Designing a minibinder for a putative transcriptional regulator from Cyanobacteriota

Target sequence: MGSSSRITAGVKKTLSLKQPQVGYLIRELRQLAGLTQEQFALRLGVAYATINRWENARVQPSSLALQQIRAVIDELGESPSPQLREGSRNLLLSYLEIQD

Starting binder: NPPVVMTPEEEIVYEIIYARAYNEVARSGGDREEVREAFRRAFRLLRRRFPPEKAFALLDLIAQRLEDHLGIRFDLEELKRELAAEQ

All structures and effects described here come from computation, and none has been measured experimentally.

Variant 1. The binder substitutions p.Arg27Met and p.Leu45Ile give a large predicted loss against the starting design. Arg27, on helix 1, forms a salt bridge with target Glu28 that neutral methionine cannot make, while Leu45, on helix 2, only grazes target Ile98. The variant has no reliable modelled placement, so blaming the missing charge is an inference.

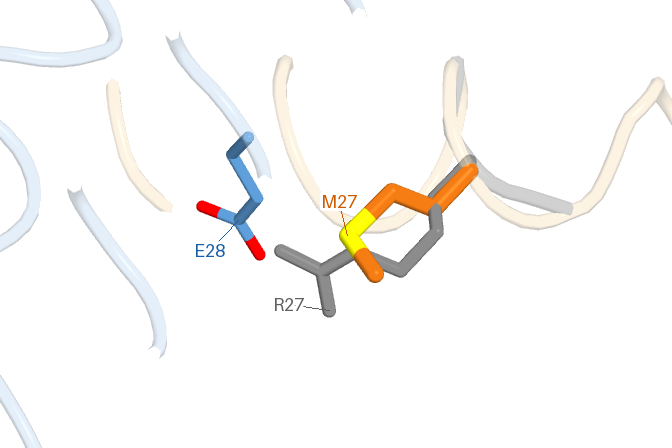
Binder p.Arg27Met beside target Glu28, overlaid on the earlier pose, with the old side chain gray, the new one orange and target residues blue. Dashes in these pictures mark polar contacts in a single prediction; the text follows the consensus of the predictions, so the two can differ.

Variant 2. With p.Arg20Ala and p.Arg49Met, predicted binding is sharply reduced. Arg20, on helix 1, hydrogen bonds to the target backbone at Ser94 and Leu96 and lies against Ile98. Arg49, on helix 2, bonds to the backbone of target Gln99. Neither replacement side chain can donate a hydrogen bond, which may explain why no convincing complex emerges.

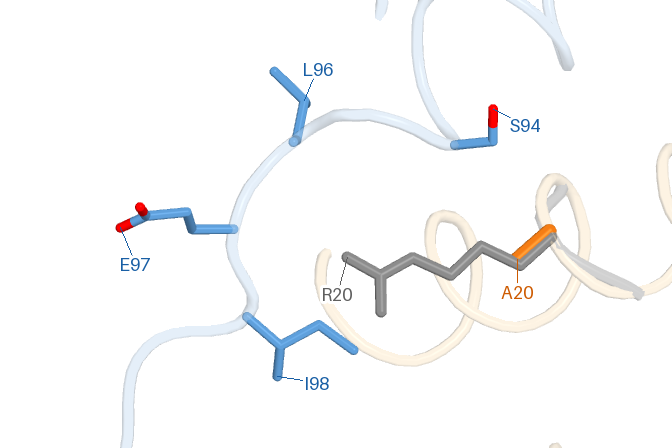
Overlay of p.Arg20Ala near target Ser94, Leu96 and Ile98.

Variant 3. Combining p.Tyr18His, p.Arg20Ala and p.His69Asn comes out far behind in the prediction. Tyr18, on helix 1, hydrogen bonds to target Glu86, which His69 also touches from helix 3. The shorter replacements may not reach it, and alanine again removes the backbone bonds at position 20. The binder's placement becomes uncertain.

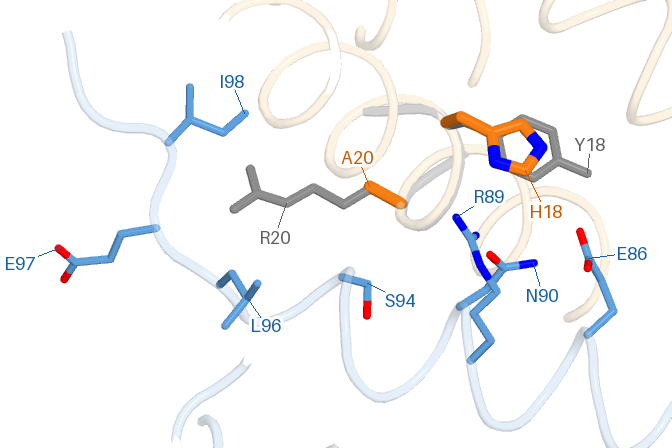
Overlay of p.Arg20Ala and p.Tyr18His near target Glu86, Asn90, Ser94 and Leu96.

Variant 4. The pair p.Leu45Gln and p.Arg65Val produces a large predicted loss. Arg65, on helix 3, sits near the like-charged target Arg89, so removing it looks helpful, and Leu45 has little target contact. The contacts don't explain the result, though valine's poor helix propensity or a polar residue at 45 might unsettle the binder.

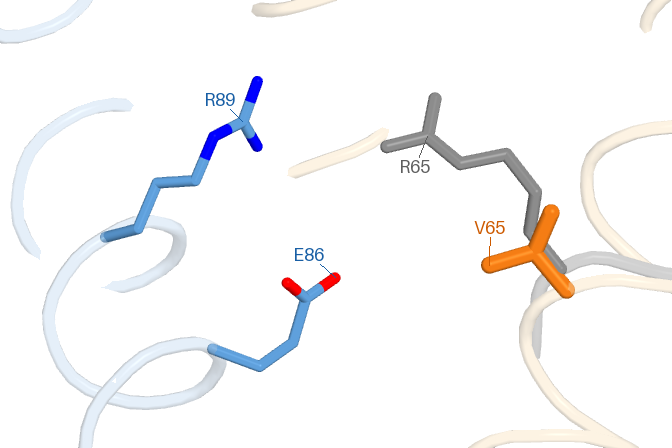
Overlay of p.Arg65Val near target Glu86 and Arg89.

Variant 5. Predicted binding is greatly reduced by p.Ile16Ala with p.Arg49His. Ile16, on helix 1, nestles against target Leu96 and Ile98, and alanine offers much less hydrophobic surface. Histidine may also fall short of the target Gln99 backbone. Without a dependable model of the complex, the two effects cannot be separated.

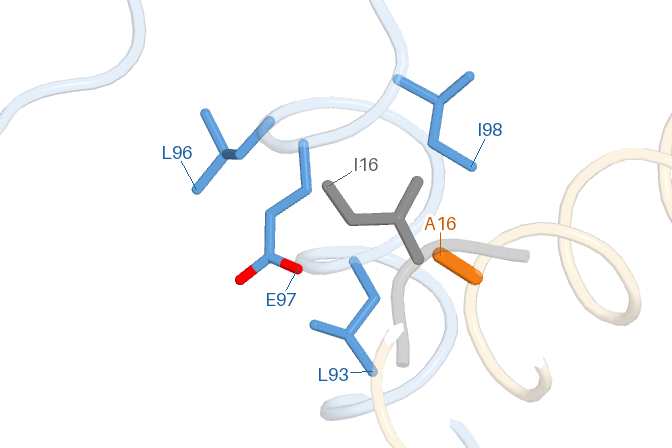
The p.Ile16Ala site with target Leu93, Leu96, Glu97 and Ile98.

Variant 6. Together, p.Tyr22Phe and p.Leu45Val fall well behind in the prediction, with no settled binding position. Tyr22, on helix 1, covers target Glu86, Gly87 and Asn90. Phenylalanine keeps the ring but drops a hydroxyl that may suit this polar patch, while valine may support helix 2 less well than leucine.

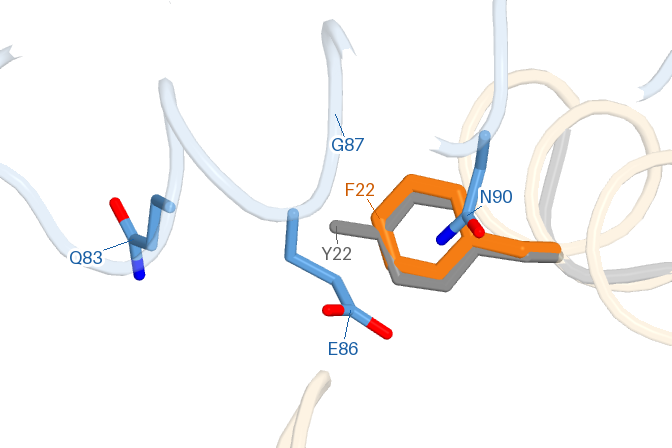
Overlay of p.Tyr22Phe near target Glu86, Gly87 and Asn90.

Variant 7. The set p.Arg20Leu, p.Arg27Glu and p.Arg65Asp brings a large predicted loss. Leucine cannot reproduce Arg20's backbone bonds, and Glu27 would face target Glu28 with the same charge. Asp65 might attract target Arg89 but would also approach target Glu86. No trustworthy arrangement is found to test these ideas.

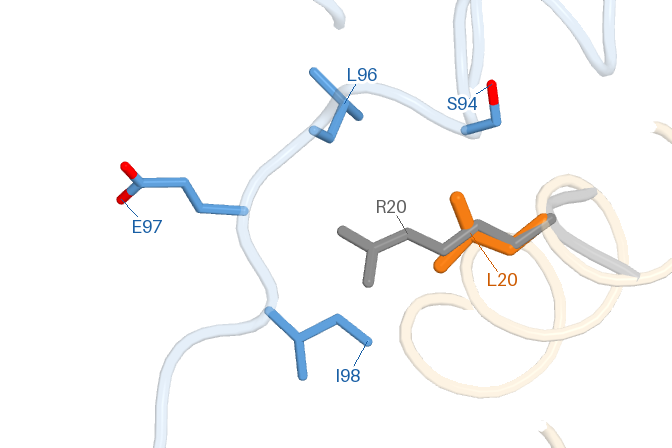
Overlay of p.Arg20Leu near target Ser94, Leu96 and Ile98.

Variant 8. With p.Arg20Lys and p.Asn23Met, predicted binding is greatly improved. Lysine keeps the bonds to the target backbone at Ser94 and Leu96. On the same helix, Met23 trades asparagine's hydrogen bonds to target Asn90 and Ser94 for broader packing against Glu28, Asn90, Leu91 and Ser94. Binder Ile17 also gains contact with target Ile98. Methionine's longer, nonpolar side chain plausibly fills the site better, though neither substitution is tested alone. Both carry forward as the current lead.

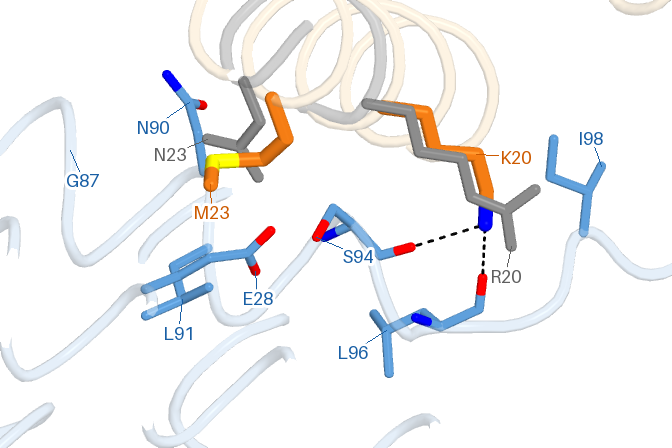
The p.Arg20Lys and p.Asn23Met sites with target Glu28, Asn90, Leu91, Ser94 and Leu96.

Variant 9. Adding p.Tyr18Phe, p.Tyr22Phe and p.Arg48Met gives a large predicted loss against the current lead. The side chains can no longer form Tyr18's hydrogen bond to target Glu86 or the salt bridge from Arg48, on helix 2, to target Asp100. The placement turns unreliable, suggesting that hydrophobic bulk is a poor substitute beside these acids.

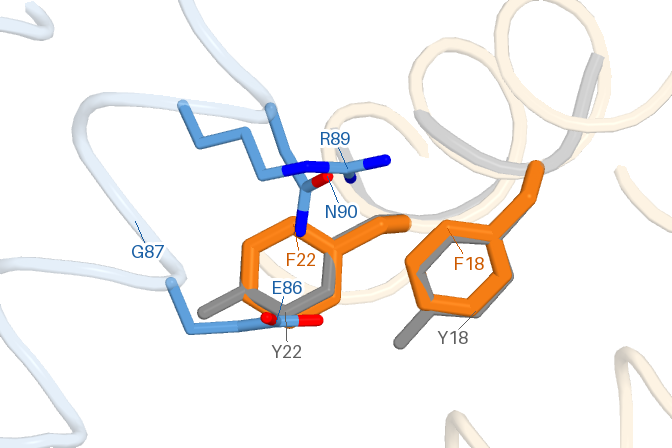
Overlay of p.Tyr22Phe and p.Tyr18Phe near target Glu86, Gly87 and Asn90.

Variant 10. The combination p.Ala19Ser, p.Tyr22Ile and p.Arg48Gln comes out far behind in the prediction. Ala19, on helix 1, fits against target Asn90, Leu93 and Ser94, where a hydroxyl may be awkward to bury. Isoleucine lacks Tyr22's flat ring, and glutamine lacks the charge to pair with target Asp100. No clear binding mode remains.

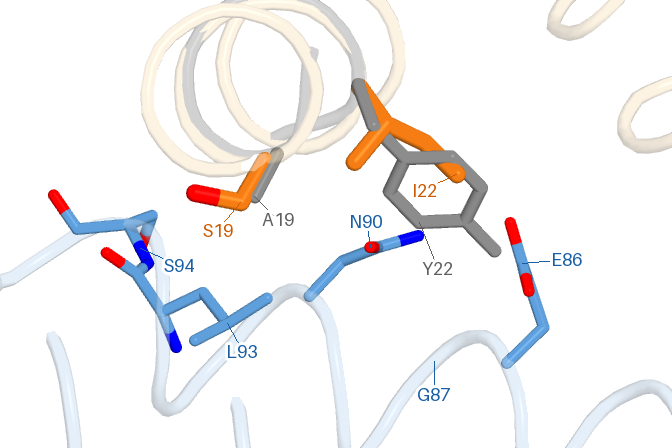
Overlay of p.Ala19Ser and p.Tyr22Ile near target Glu86, Asn90, Leu93 and Ser94.

Variant 11. Predicted binding drops steeply with p.Ile16Leu, p.Lys20Phe and p.Met23Leu. Phenylalanine cannot supply lysine's backbone hydrogen bonds. The leucines preserve hydrophobicity but change the shapes facing target Leu96 and Ile98 at position 16 and target Leu91 at position 23. The complex is too uncertain to show whether those shapes matter.

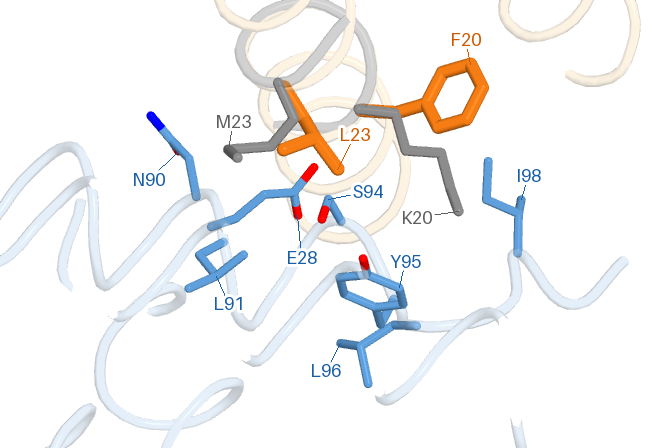
Overlay of p.Met23Leu and p.Lys20Phe near target Leu91, Ser94, Leu96 and Ile98.

Variant 12. The substitutions p.Ala26Phe, p.Arg47Lys and p.His69Phe yield a predicted gain. Ala26, on helix 1, has no steady contact, whereas Phe26 reaches target Gln31 and Leu32. Phe69 extends histidine's contact with target Glu86 to Pro82 and Gln83. Position 47, on helix 2, stays off the interface. Elsewhere, binder Arg65 gains a salt bridge to target Glu86, and binder Ile12 meets target Ser3. The rings probably help by widening the interface, and all three substitutions join the current lead.

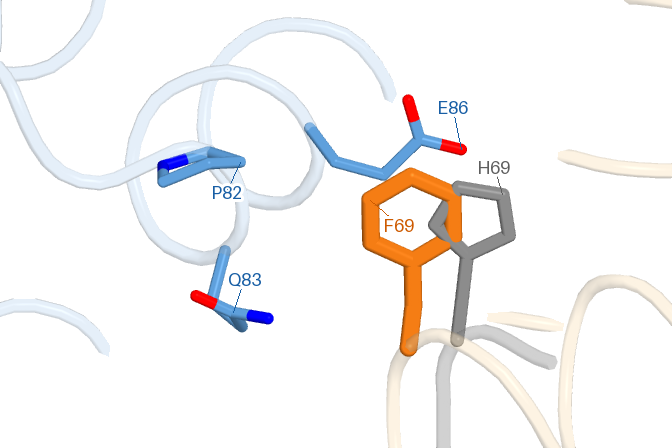
The p.His69Phe site with target Pro82, Gln83 and Glu86.

Variant 13. Introducing p.Arg48Trp and p.Phe69Arg causes a large predicted loss. Arg48 only brushes target Asp100 in the current lead, so there is little contact to lose, although tryptophan may be too bulky. Arg69 could in principle pair with target Glu86, but no credible complex forms, perhaps because the ring against target Pro82 is gone.

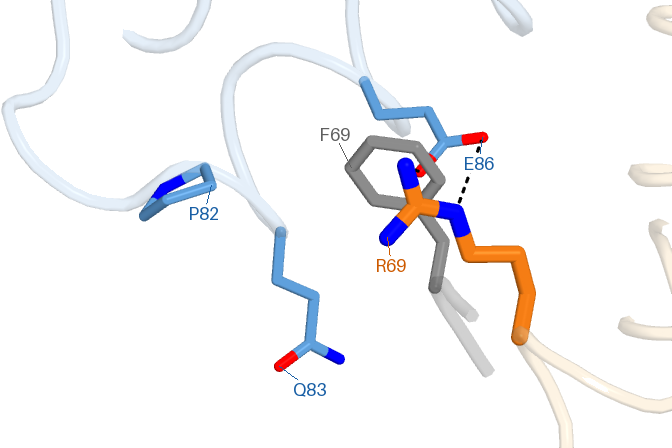
The p.Phe69Arg site with target Pro82, Gln83 and Glu86.

Variant 14. With p.Ile16Phe, p.Phe26Ile and p.Arg65Ala, the design trails badly in the prediction and lacks a well-defined placement. Phe16 may crowd target Leu96 and Ile98, and Ile26 may not reach target Gln31 and Leu32. Alanine removes the like charge near target Arg89 but also sacrifices the salt bridge to Glu86.

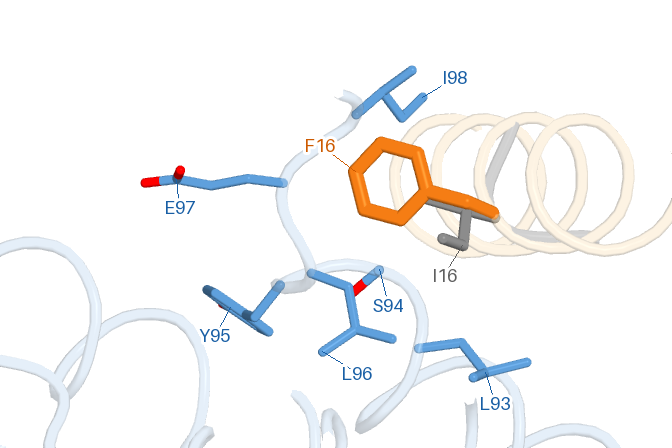
Overlay of p.Ile16Phe near target Leu93, Leu96 and Ile98.

Variant 15. Predicted binding is strongly reduced by p.Lys20Val, p.Arg27Lys and p.Phe69Met. Lys27 retains the charge for target Glu28, but valine cannot bond to the target backbone as Lys20 does, and methionine gives up the ring beside target Pro82. Position 20 is a likely contributor, though the uncertain model cannot confirm it.

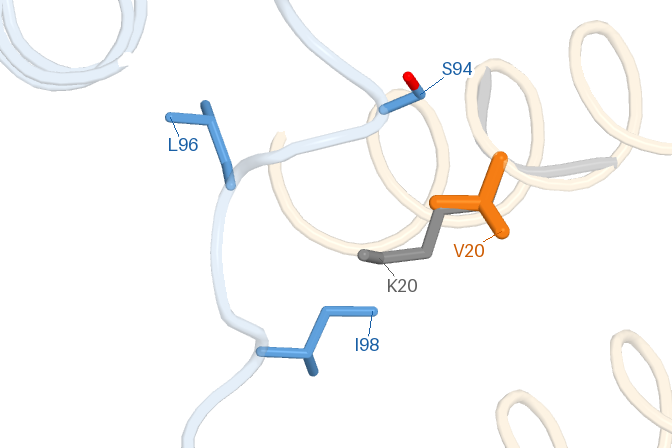
Overlay of p.Lys20Val near target Ser94, Leu96 and Ile98.

Variant 16. A large predicted loss follows p.Leu45Asn with p.Phe69Lys. Leu45 now rests against target Ile98, and Phe69 against target Pro82, Gln83 and Glu86. Both replacements put polar groups where nonpolar surface does the packing, a plausible reason why the binder finds no convincing position.

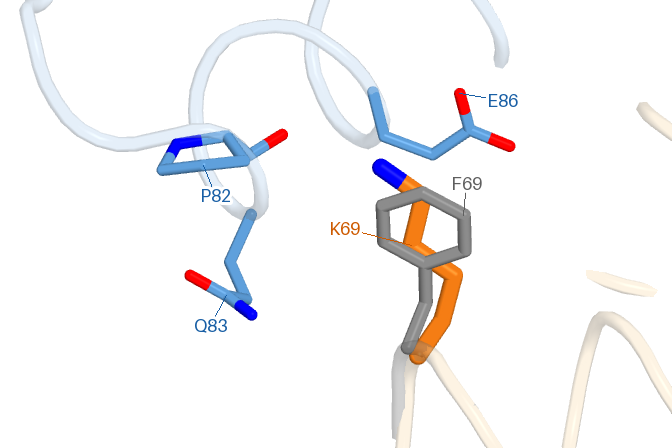
Overlay of p.Phe69Lys near target Pro82, Gln83 and Glu86.

Variant 17. The trio p.Val13Ala, p.Ile17Leu and p.Phe69Leu comes out far behind in the prediction. On helix 1, position 13 still grazes target Ile98 and position 17 still lies against it. Leu69 gains a backbone hydrogen bond with target Gln83 but loses Pro82. Binder Ile12 also loses target Ser3 and Ile7, and binder Tyr22 loses target Glu86. Apparently the new bond does not compensate for the thinner packing.

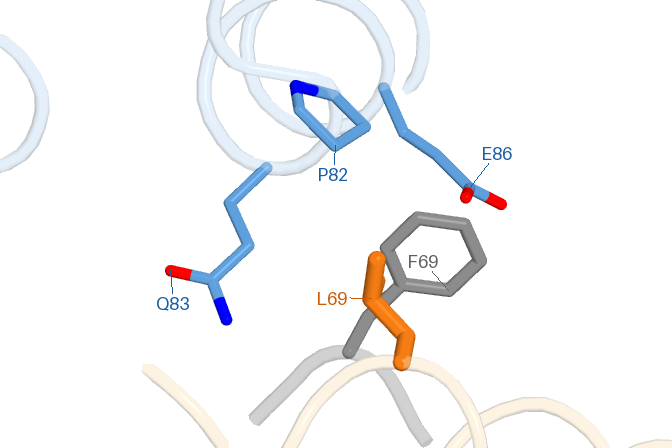
The p.Phe69Leu site with target Pro82, Gln83 and Glu86.

Variant 18. With p.Ile12Ala, p.Phe43Tyr and p.Arg49His, predicted binding is improved. On helix 1, Ala12 touches target Arg6 in place of Ser3 and Ile7. His49 exchanges arginine's bond to the target Gln99 backbone for packing against Ile98, and position 43, on helix 2, makes no steady contact either way. The contacts don't single out a cause. However, p.Arg49His also appears in variant 5, which points toward p.Ile16Ala in that loss, although the backgrounds differ. All three substitutions are kept.

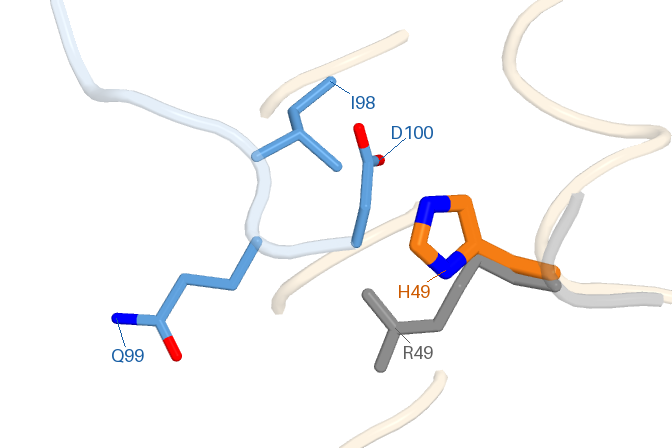
The p.Arg49His site with target Ile98, Gln99 and Asp100.

Variant 18 is the best design overall, combining the substitutions of variants 8, 12 and 18. It is far ahead of the start in the prediction, with a confidently modelled interface.

Final binder: NPPVVMTPEEEAVYEIIYAKAYMEVFRSGGDREEVREAFRRAYRLLKRHFPPEKAFALLDLIAQRLEDFLGIRFDLEELKRELAAEQ

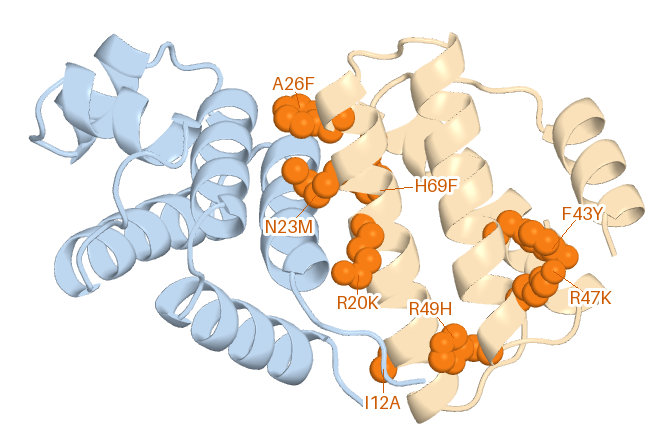
The final complex, with the target pale blue, the binder pale orange and side chains that differ from the start as orange spheres.

The predictions favor a binder whose first helix follows the target from Glu86 to Ile98, though grouped substitutions make each position's preference an inference. Binder position 20 wants a long, positive hydrogen bond donor for the target backbone at Ser94 and Leu96. Ile16, Ile17, Leu45 and His49 gather around target Ile98. Small Ala19 and flexible Met23 fit around target Asn90 and Ser94, while phenylalanines at 26 and 69 extend the interface to target Leu32 and Pro82.

The favored polar contacts pair binder Tyr18 and Arg65 with target Glu86, with Tyr22 alongside, and binder Glu15, Arg27 and Arg48 with target Arg89, Glu28 and Asp100, respectively. The predictions argue against nonpolar residues at binder position 20, nonaromatic ones at 69, and stripping the charges or hydroxyls that face the target's acids. Even conservative replacements of Ile16 or Leu45 deserve caution, since every variant that changes either comes out far behind in the prediction.